Designing a nanobody against a putative Se/S carrier protein

The target is a putative Se/S carrier protein-like domain-containing protein from Clostridiaceae.

Target sequence: MDIYYVITFQNTHGAISGESILKNNNIKVEIMPTPTVITKSCGISIKIETEFIEQVKSLVEKGELVIKNIYEKSGTGYKTYTI

Starting nanobody, numbered sequentially rather than by an antibody scheme: QVQLQESGGGLVQAGGSLRLSCAASGRFSSIYFMGWYRQAPGKERELVATILSSGRLVYADSVRGRFTIARDNAKNTVYLQMNSLNPEDTAVYYCNAGFRLAATGEKYEYWGQGTQVTVSS

This is the structural model for those sequences.
């Protein structure tokens, strides 16, 4: 089963800044359009693989990475990932 | 302090093409991104396409392969070439850009007034 995570942001500046921070921490990122089922977020999101989720969680908890939400994609759906 | 001016909208038959333009003007030192969102009646605004400062392009899945975004740096203008239009592309198209203001150095995201695109069957 392929599980990945989608990080959403309040605005485009947040997404651009988040991409830079993640890359500086050697996290593999993929810029993607925000899935249409996810509302009230800017249209740019970041996909990350499961191996990086704990590192991303740590960056958010320390205040080094500012995001709106993280969603887990599994099978046919998205669910909010609780930090 | 900053202004975005869209143009190029209008009425077009399905299968047709339009080219949108958005020119940035005002007191800014740099542009971090330029792009397009659209909003159809009763729906939330959605991304169409964006050019990031790195040169990277992001397209919504619904327009990939049909729309092309391009930037003319000399004119601070972004273009959206829309081909193979269908009625579901009908919406108000908004230019969106991020600027560093010359006076304060602060970063802001700006939106244009919007331009109507109507695709008839």
């Amino acid at each position: 089963m392929d599980i990945y995570y989608v990080i959403t942001f309040q605005n485009t500046h947040g997404a651009i800044s988040g991409e830079s921070i993640l890359k500086n921490n050697n996290i593999k990122v993929e810029i993607m359009p925000t899935p249409t089922v996810i509302t009230k977020s800017c249209g740019i999101s970041i996909k990350i693989e499961t191996e990086f989720i704990e590192q991303v969680k740590s960056l958010v908890e320390k205040g080094e990475l500012v995001i709106k939400n993280i969603y887990e994609k599994s099978g046919t759906g998205y669910k909010t990932y609780t930090i | 302090q900053v202004q975005l001016q869209e143009s190029g909208g209008g009425l077009v038959q399905a299968g047709g093409s339009l080219r949108l333009s958005c020119a940035a003007s005002g007191r800014f030192s740099s542009i971090y991104f330029m792009g397009w969102y659209r909003q159809a009646p009763g729906k939330e605004r959605e991304l169409v396409a964006t050019i990031l400062s790195s040169g990277r392009l992001v397209y919504a899945d619904s327009v990939r392969g049909r729309f092309t975004i391009a930037r003319d740096n000399a004119k601070n203008t972004v273009y959206l070439q829309m081909n193979s239009l269908n009625p579901e592309d009908t919406a108000v198209y908004y230019c969106n850009a991020g600027f560093r203001l010359a006076a304060t150095g602060e970063k802001y995201e700006y939106w244009g007034q919007g331009t109507q695109v109507t695709v008839s069957s």

Nothing here is measured in the laboratory; all structures and outcomes are computed predictions.

Step 1 edits the binder's CDR3, K to N at position 107 and Y to A at position 108, and the modelled interaction gets stronger. K107 rests against target H13; N107 keeps that contact and adds a hydrogen bond, a natural pairing of amide and imidazole. Y108 only grazes H13, and A108 has no lasting contact. The new bond may explain the gain, though the edits are not tested separately. This design becomes the parent, the base for further edits.

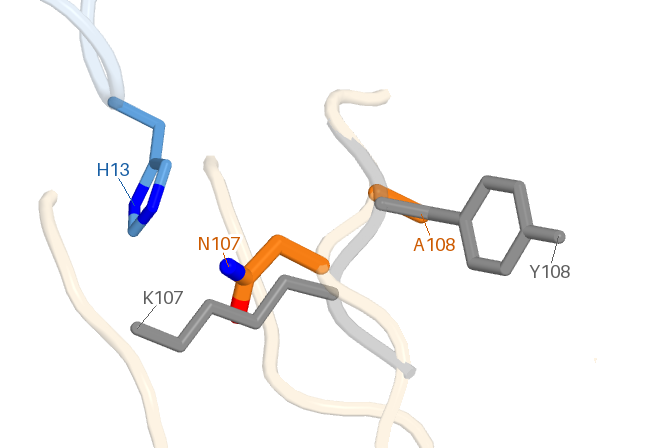
K to N at 107 and Y to A at 108 near target H13, with old side chains gray, new ones orange and target residues blue. Only one of the repeated predictions is pictured each time, with dashes for its possible hydrogen bonds; the text counts only contacts that most of the models share.

Step 2 combines F to R at position 33, T to K at position 50 and Y to Q at position 59. It is predicted to be strongly deleterious. In the parent, binder F33 lies against target T12 and I16, and binder T50 against target I44, while the variant has no reliable placement. Two positive charges probably suit this largely nonpolar patch poorly. The parent stays.

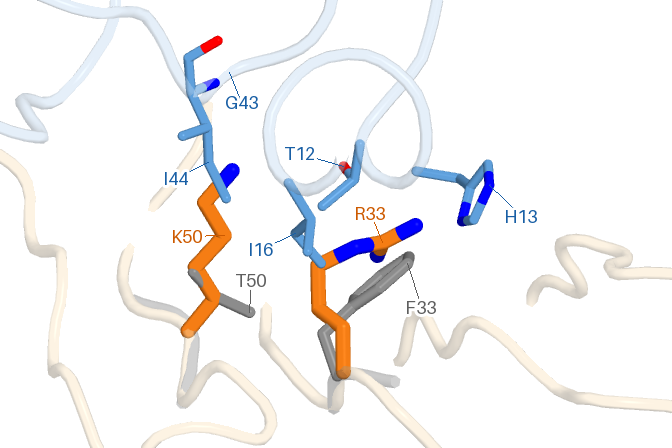
F to R at 33 and T to K at 50, overlaid on the parent's pose near target T12, I16 and I44.

Step 3, F to G at position 33 and Y to G at position 59, is inferior by the score. Glycine has no side chain to replace the ring against target T12 and I16. Binder Y32 picks up both contacts and binder V58 reaches target I31, apparently without making up the loss. Position 59 skims target P33 either way. Neither edit is kept.

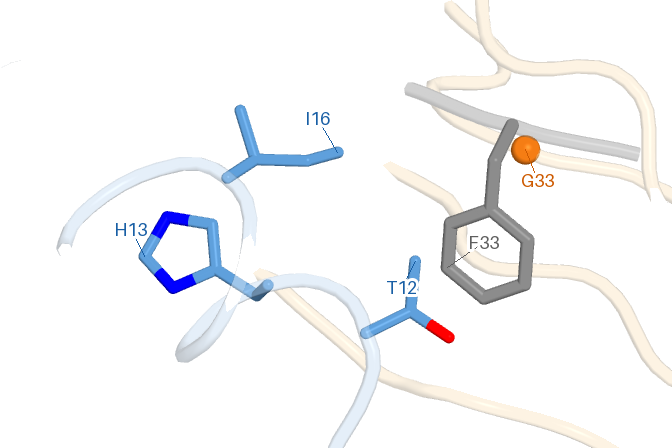
F to G at 33 beside target T12, H13 and I16.

In step 4, F to W at position 33 and Y to T at position 59 are predicted to destabilize the complex severely. No dependable pose emerges, and the parent stands. Tryptophan is still aromatic, but its larger ring may not fit where phenylalanine meets target T12 and I16. The edit at 59 could also contribute.

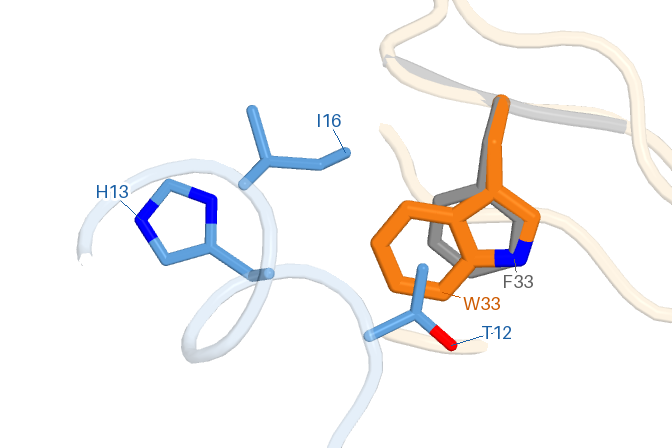
F to W at 33, overlaid on the parent's pose near target T12, H13 and I16.

Step 5 makes Y to M at position 59 and E to S at position 109, and the modelled interaction gets much weaker. The parent's E109 touches target N11 and T12 and hydrogen-bonds to the backbone of T12 and H13. Carboxylates suit the exposed backbone amides at the start of a helix, so a short, neutral serine may be a poor substitute. The variant cannot be placed with confidence and is dropped.

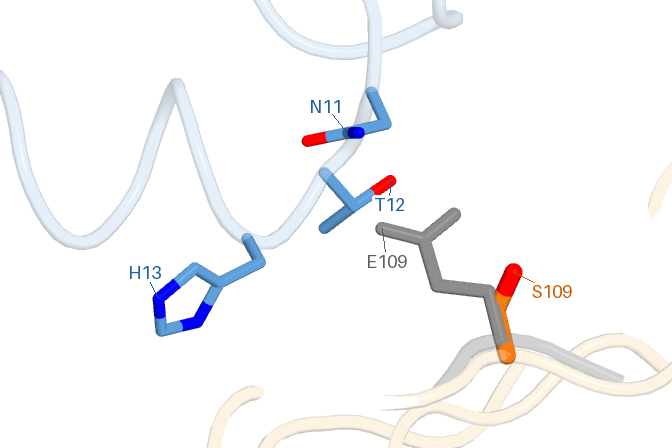
E to S at 109, overlaid on the parent's pose near target N11, T12 and H13.

Step 6 pairs Y to N at position 32 with E to D at position 109 and is predicted to be beneficial. Where binder Y32 only leans on target H13, N32 also hydrogen-bonds to it, and binder F33 now contacts H13 too. The shorter D109 keeps its charge but loses the backbone bonds and merely brushes H13. The gains in CDR1 plausibly outweigh that loss. Both edits enter the parent.

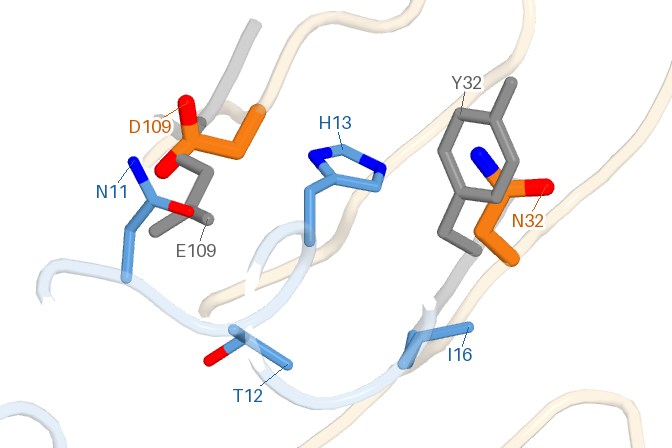
E to D at 109 and Y to N at 32 beside target N11, T12, H13 and I16.

Step 7 brings F to M at position 33, F to D at position 99 and N to F at position 107. The result is far inferior by the score. All three parent residues border target H13, F99 only faintly, and F33 also covers target T12 and I16. The variant has no trustworthy pose, so the contacts cannot show which edit matters most. It is discarded.

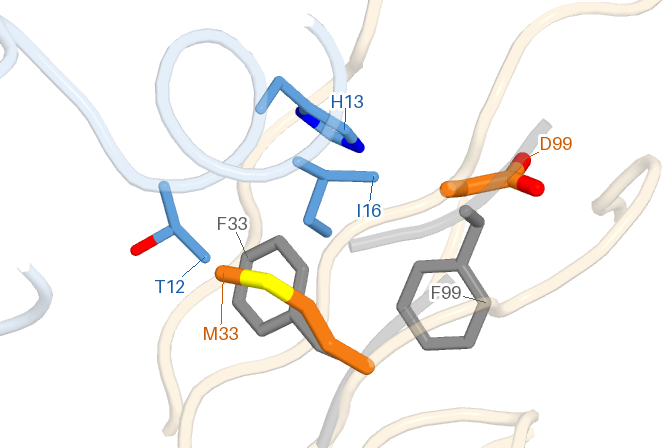
F to M at 33 and F to D at 99, overlaid on the parent's pose near target T12, H13 and I16.

Step 8, F to Y at position 33, V to T at position 58 and N to G at position 107, is predicted to be highly deleterious. The binder adopts a different pose in which none of these positions holds a steady contact. Added hydroxyls may be unwelcome where binder F33 meets target I16 and binder V58 meets target P33, and glycine removes a side chain from beside target H13. The parent is retained.

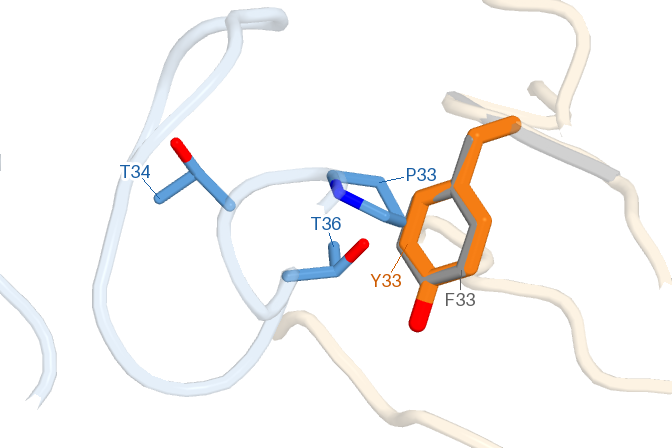
F to Y at 33, with the parent overlaid on the new pose near target P33, T34 and T36.

With F to H at position 33 and V to F at position 58, step 9 makes the modelled interaction far weaker. No convincing pose is found. Histidine offers target I16 a more polar ring, and phenylalanine may be too bulky for valine's place against target P33. Neither edit goes forward.

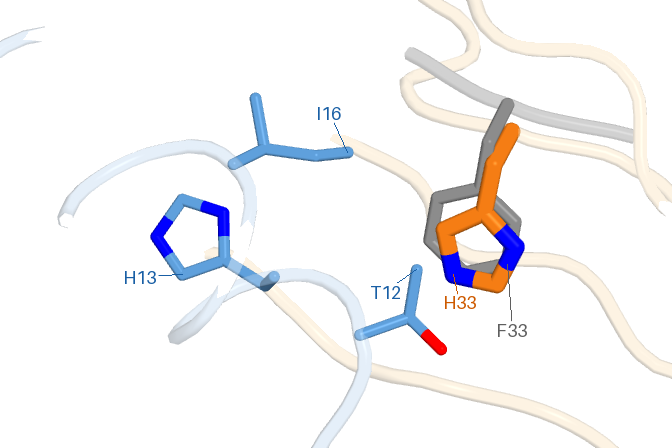
F to H at 33 beside target T12, H13 and I16.

Step 10 edits CDR2, S to G at position 53 and R to I at position 56, and is predicted to destabilize the complex. Binder R56 forms a salt bridge with target E19 and lies against target I31, but also sits near the like charge of target K23. Isoleucine keeps only the I31 contact, while binder V58 gains one with target I44. Position 53 makes no steady contact, though glycine could loosen the loop. Either edit may be responsible, and the parent stays.

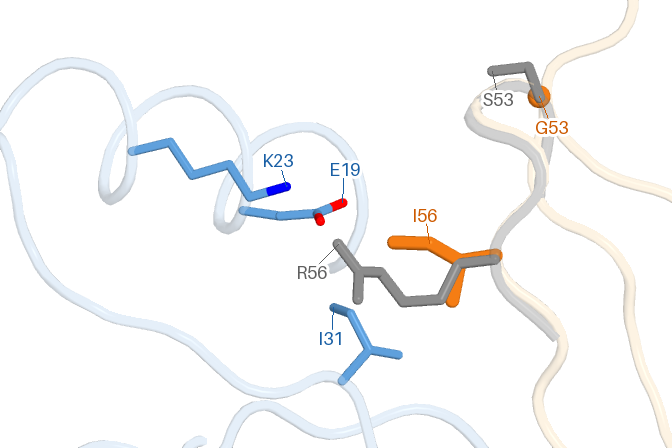
R to I at 56 and S to G at 53, with target E19, K23 and I31.

Step 11 tries F to R at position 33, T to A at position 50 and Y to W at position 59. By the score it is greatly inferior. The pose is uncertain, but arginine again replaces the ring that covers target I16, and alanine probably offers target I44 less surface than threonine does. The edits are set aside.

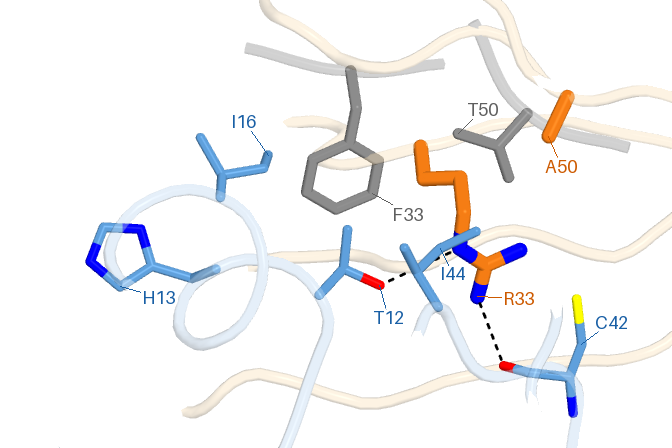
F to R at 33 and T to A at 50 near target T12, H13, I16 and I44.

In step 12, L to F at position 52, R to L at position 56 and F to S at position 99 are predicted to be deleterious. Binder F52 extends leucine's contact with target I16 to T12 and I44, binder V58 reaches I44, and the backbone of binder A108 bonds to target H13. Against this, the salt bridge to target E19 disappears, as do binder N32's bond to H13 and binder T50's contact with I44. Position 99 stays marginal. The new contacts apparently do not repay the lost ones, and the parent remains.

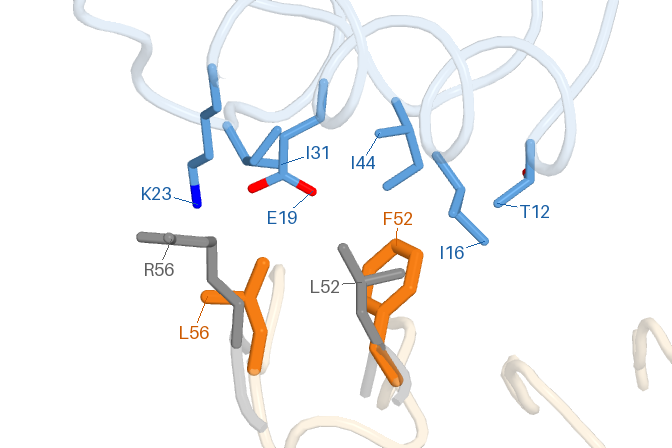
L to F at 52 and R to L at 56 among target T12, I16, E19, K23, I31 and I44.

Step 13 makes Y to V at position 59, G to D at position 98 and D to N at position 109, and the modelled interaction weakens sharply. The parent's Y59 only grazes target P33, and its G98 and D109 only graze target H13. Such light contacts do not explain why the variant lacks a reliable pose. It is not kept.

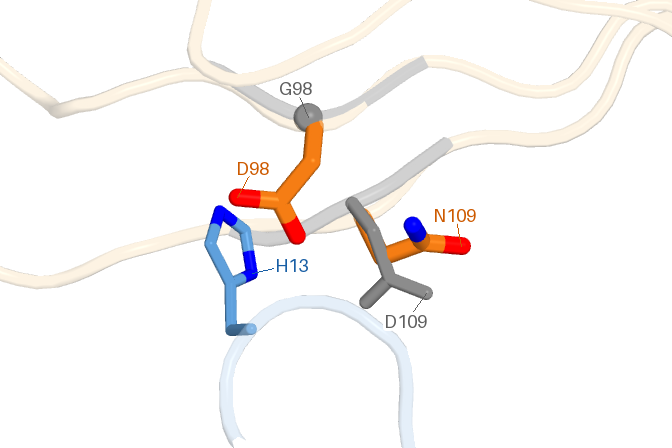
G to D at 98 and D to N at 109, overlaid on the parent's pose near target H13.

Step 14 combines T to R at position 50, R to W at position 56 and D to K at position 109, and is predicted to destabilize the complex greatly. No placement is dependable. A long, charged side chain may crowd target I44 where threonine fits, while the other edits add bulk beside target I31 and reverse a charge near target H13. The parent is unchanged.

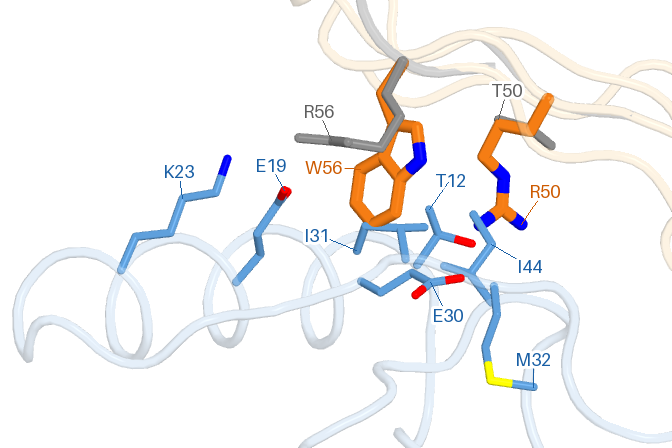
R to W at 56 and T to R at 50, overlaid on the parent's pose near target E19, K23, I31 and I44.

Step 15, N to G at position 32, Y to R at position 59 and G to V at position 98, is far inferior by the score. Glycine removes the amide that bonds to target H13, and valine adds bulk where the parent just reaches that histidine. Without a credible pose, these are only possible causes. The variant is dropped.

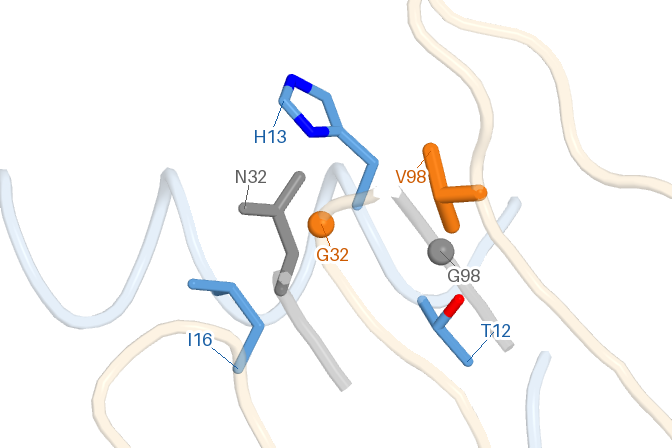
G to V at 98 and N to G at 32 near target T12, H13 and I16.

Step 16 pairs R to Y at position 56 with N to S at position 107. The modelled interaction gets much weaker. The binder sits differently: Y56 meets target T12 and I44 instead of E19 and I31, and S107 meets target T36 instead of H13. This arrangement appears to be a poorer match, and the parent stands.

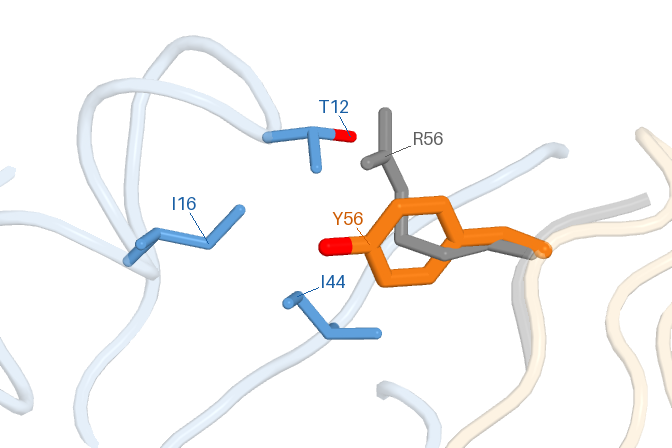
R to Y at 56, with the parent overlaid on the new pose near target T12, I16 and I44.

Step 17 brings R to T at position 56, A to E at position 103 and D to E at position 109, and is predicted to stabilize the complex. Binder T56 keeps the contact with target I31, giving up both the salt bridge to target E19 and the like-charge pairing with target K23. Binder E103 has no steady contact, and E109 lightly brushes target N11, T12 and H13. The salt bridge thus seems dispensable. Isoleucine and leucine also remove the charge at 56, yet their variants lose ground, so a small polar side chain or the accompanying edits may make the difference. All three edits enter the parent.

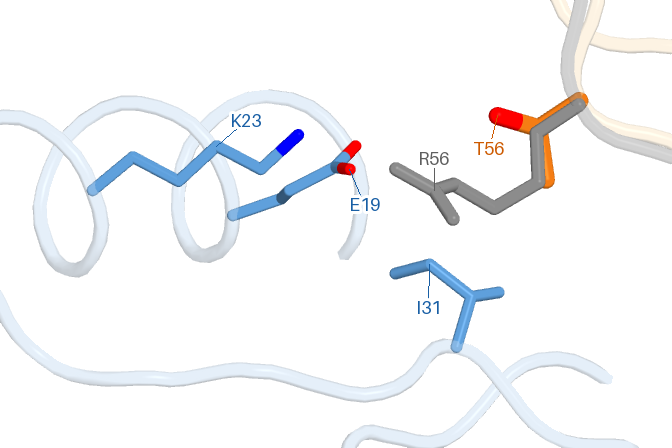
R to T at 56 beside target E19, K23 and I31.

Step 18, N to L at position 32 and F to N at position 33, is predicted to be strongly deleterious. Leucine's side chain cannot hydrogen-bond to target H13 and only skims it and I16. Binder N33 still meets target T12 and I16 but loses H13, and binder T56 loses target I31. A looser hold on H13 is a likely cause, and the edits are discarded.

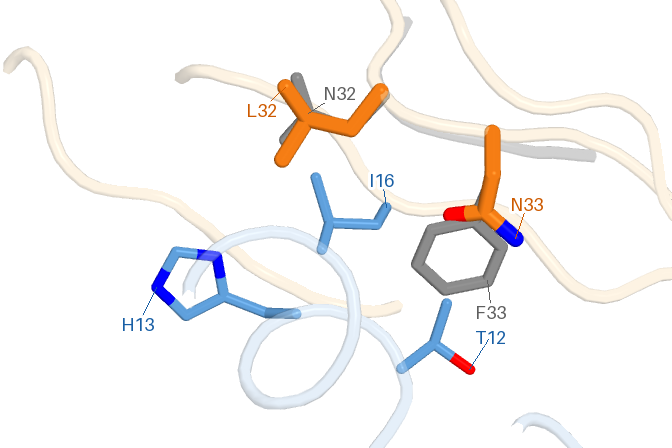
F to N at 33 and N to L at 32 beside target T12, H13 and I16.

The best design is the one from step 17, far superior to the start by the score and with a confidently predicted interface. It carries N32, T56, E103, N107 and A108, with position 109 back at its original glutamate.

Final sequence: QVQLQESGGGLVQAGGSLRLSCAASGRFSSINFMGWYRQAPGKERELVATILSSGTLVYADSVRGRFTIARDNAKNTVYLQMNSLNPEDTAVYYCNAGFRLAETGENAEYWGQGTQVTVSS

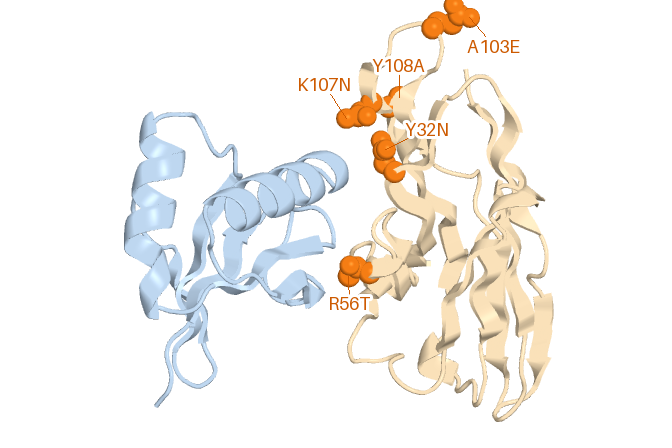
The final complex, with the target pale blue, the binder pale orange and side chains that differ from the start as orange spheres.

The predictions favor a binder that surrounds target H13 with small amides at positions 32 and 107 and lays F33 across target T12, H13 and I16, with L52 also on I16. They favor compact, uncharged side chains facing the target's strands: T50 on target I44, T56 on target I31, and V58 on target P33 and I44. The binder's framework adds Y37 on target G43, L47 on target P33 and G43, and E44 on target T39, though no edit tests these. An acidic residue at binder position 109, either D or E, is present in every improved design.

The predictions disfavor replacing binder F33, placing long positive side chains at 50, or putting large hydrophobic ones at 56. Variants that alter binder Y59, G98 or F99 also all fare worse, despite the faint contacts there. Because edits always come in groups, these preferences are inferred from patterns rather than established for any single position.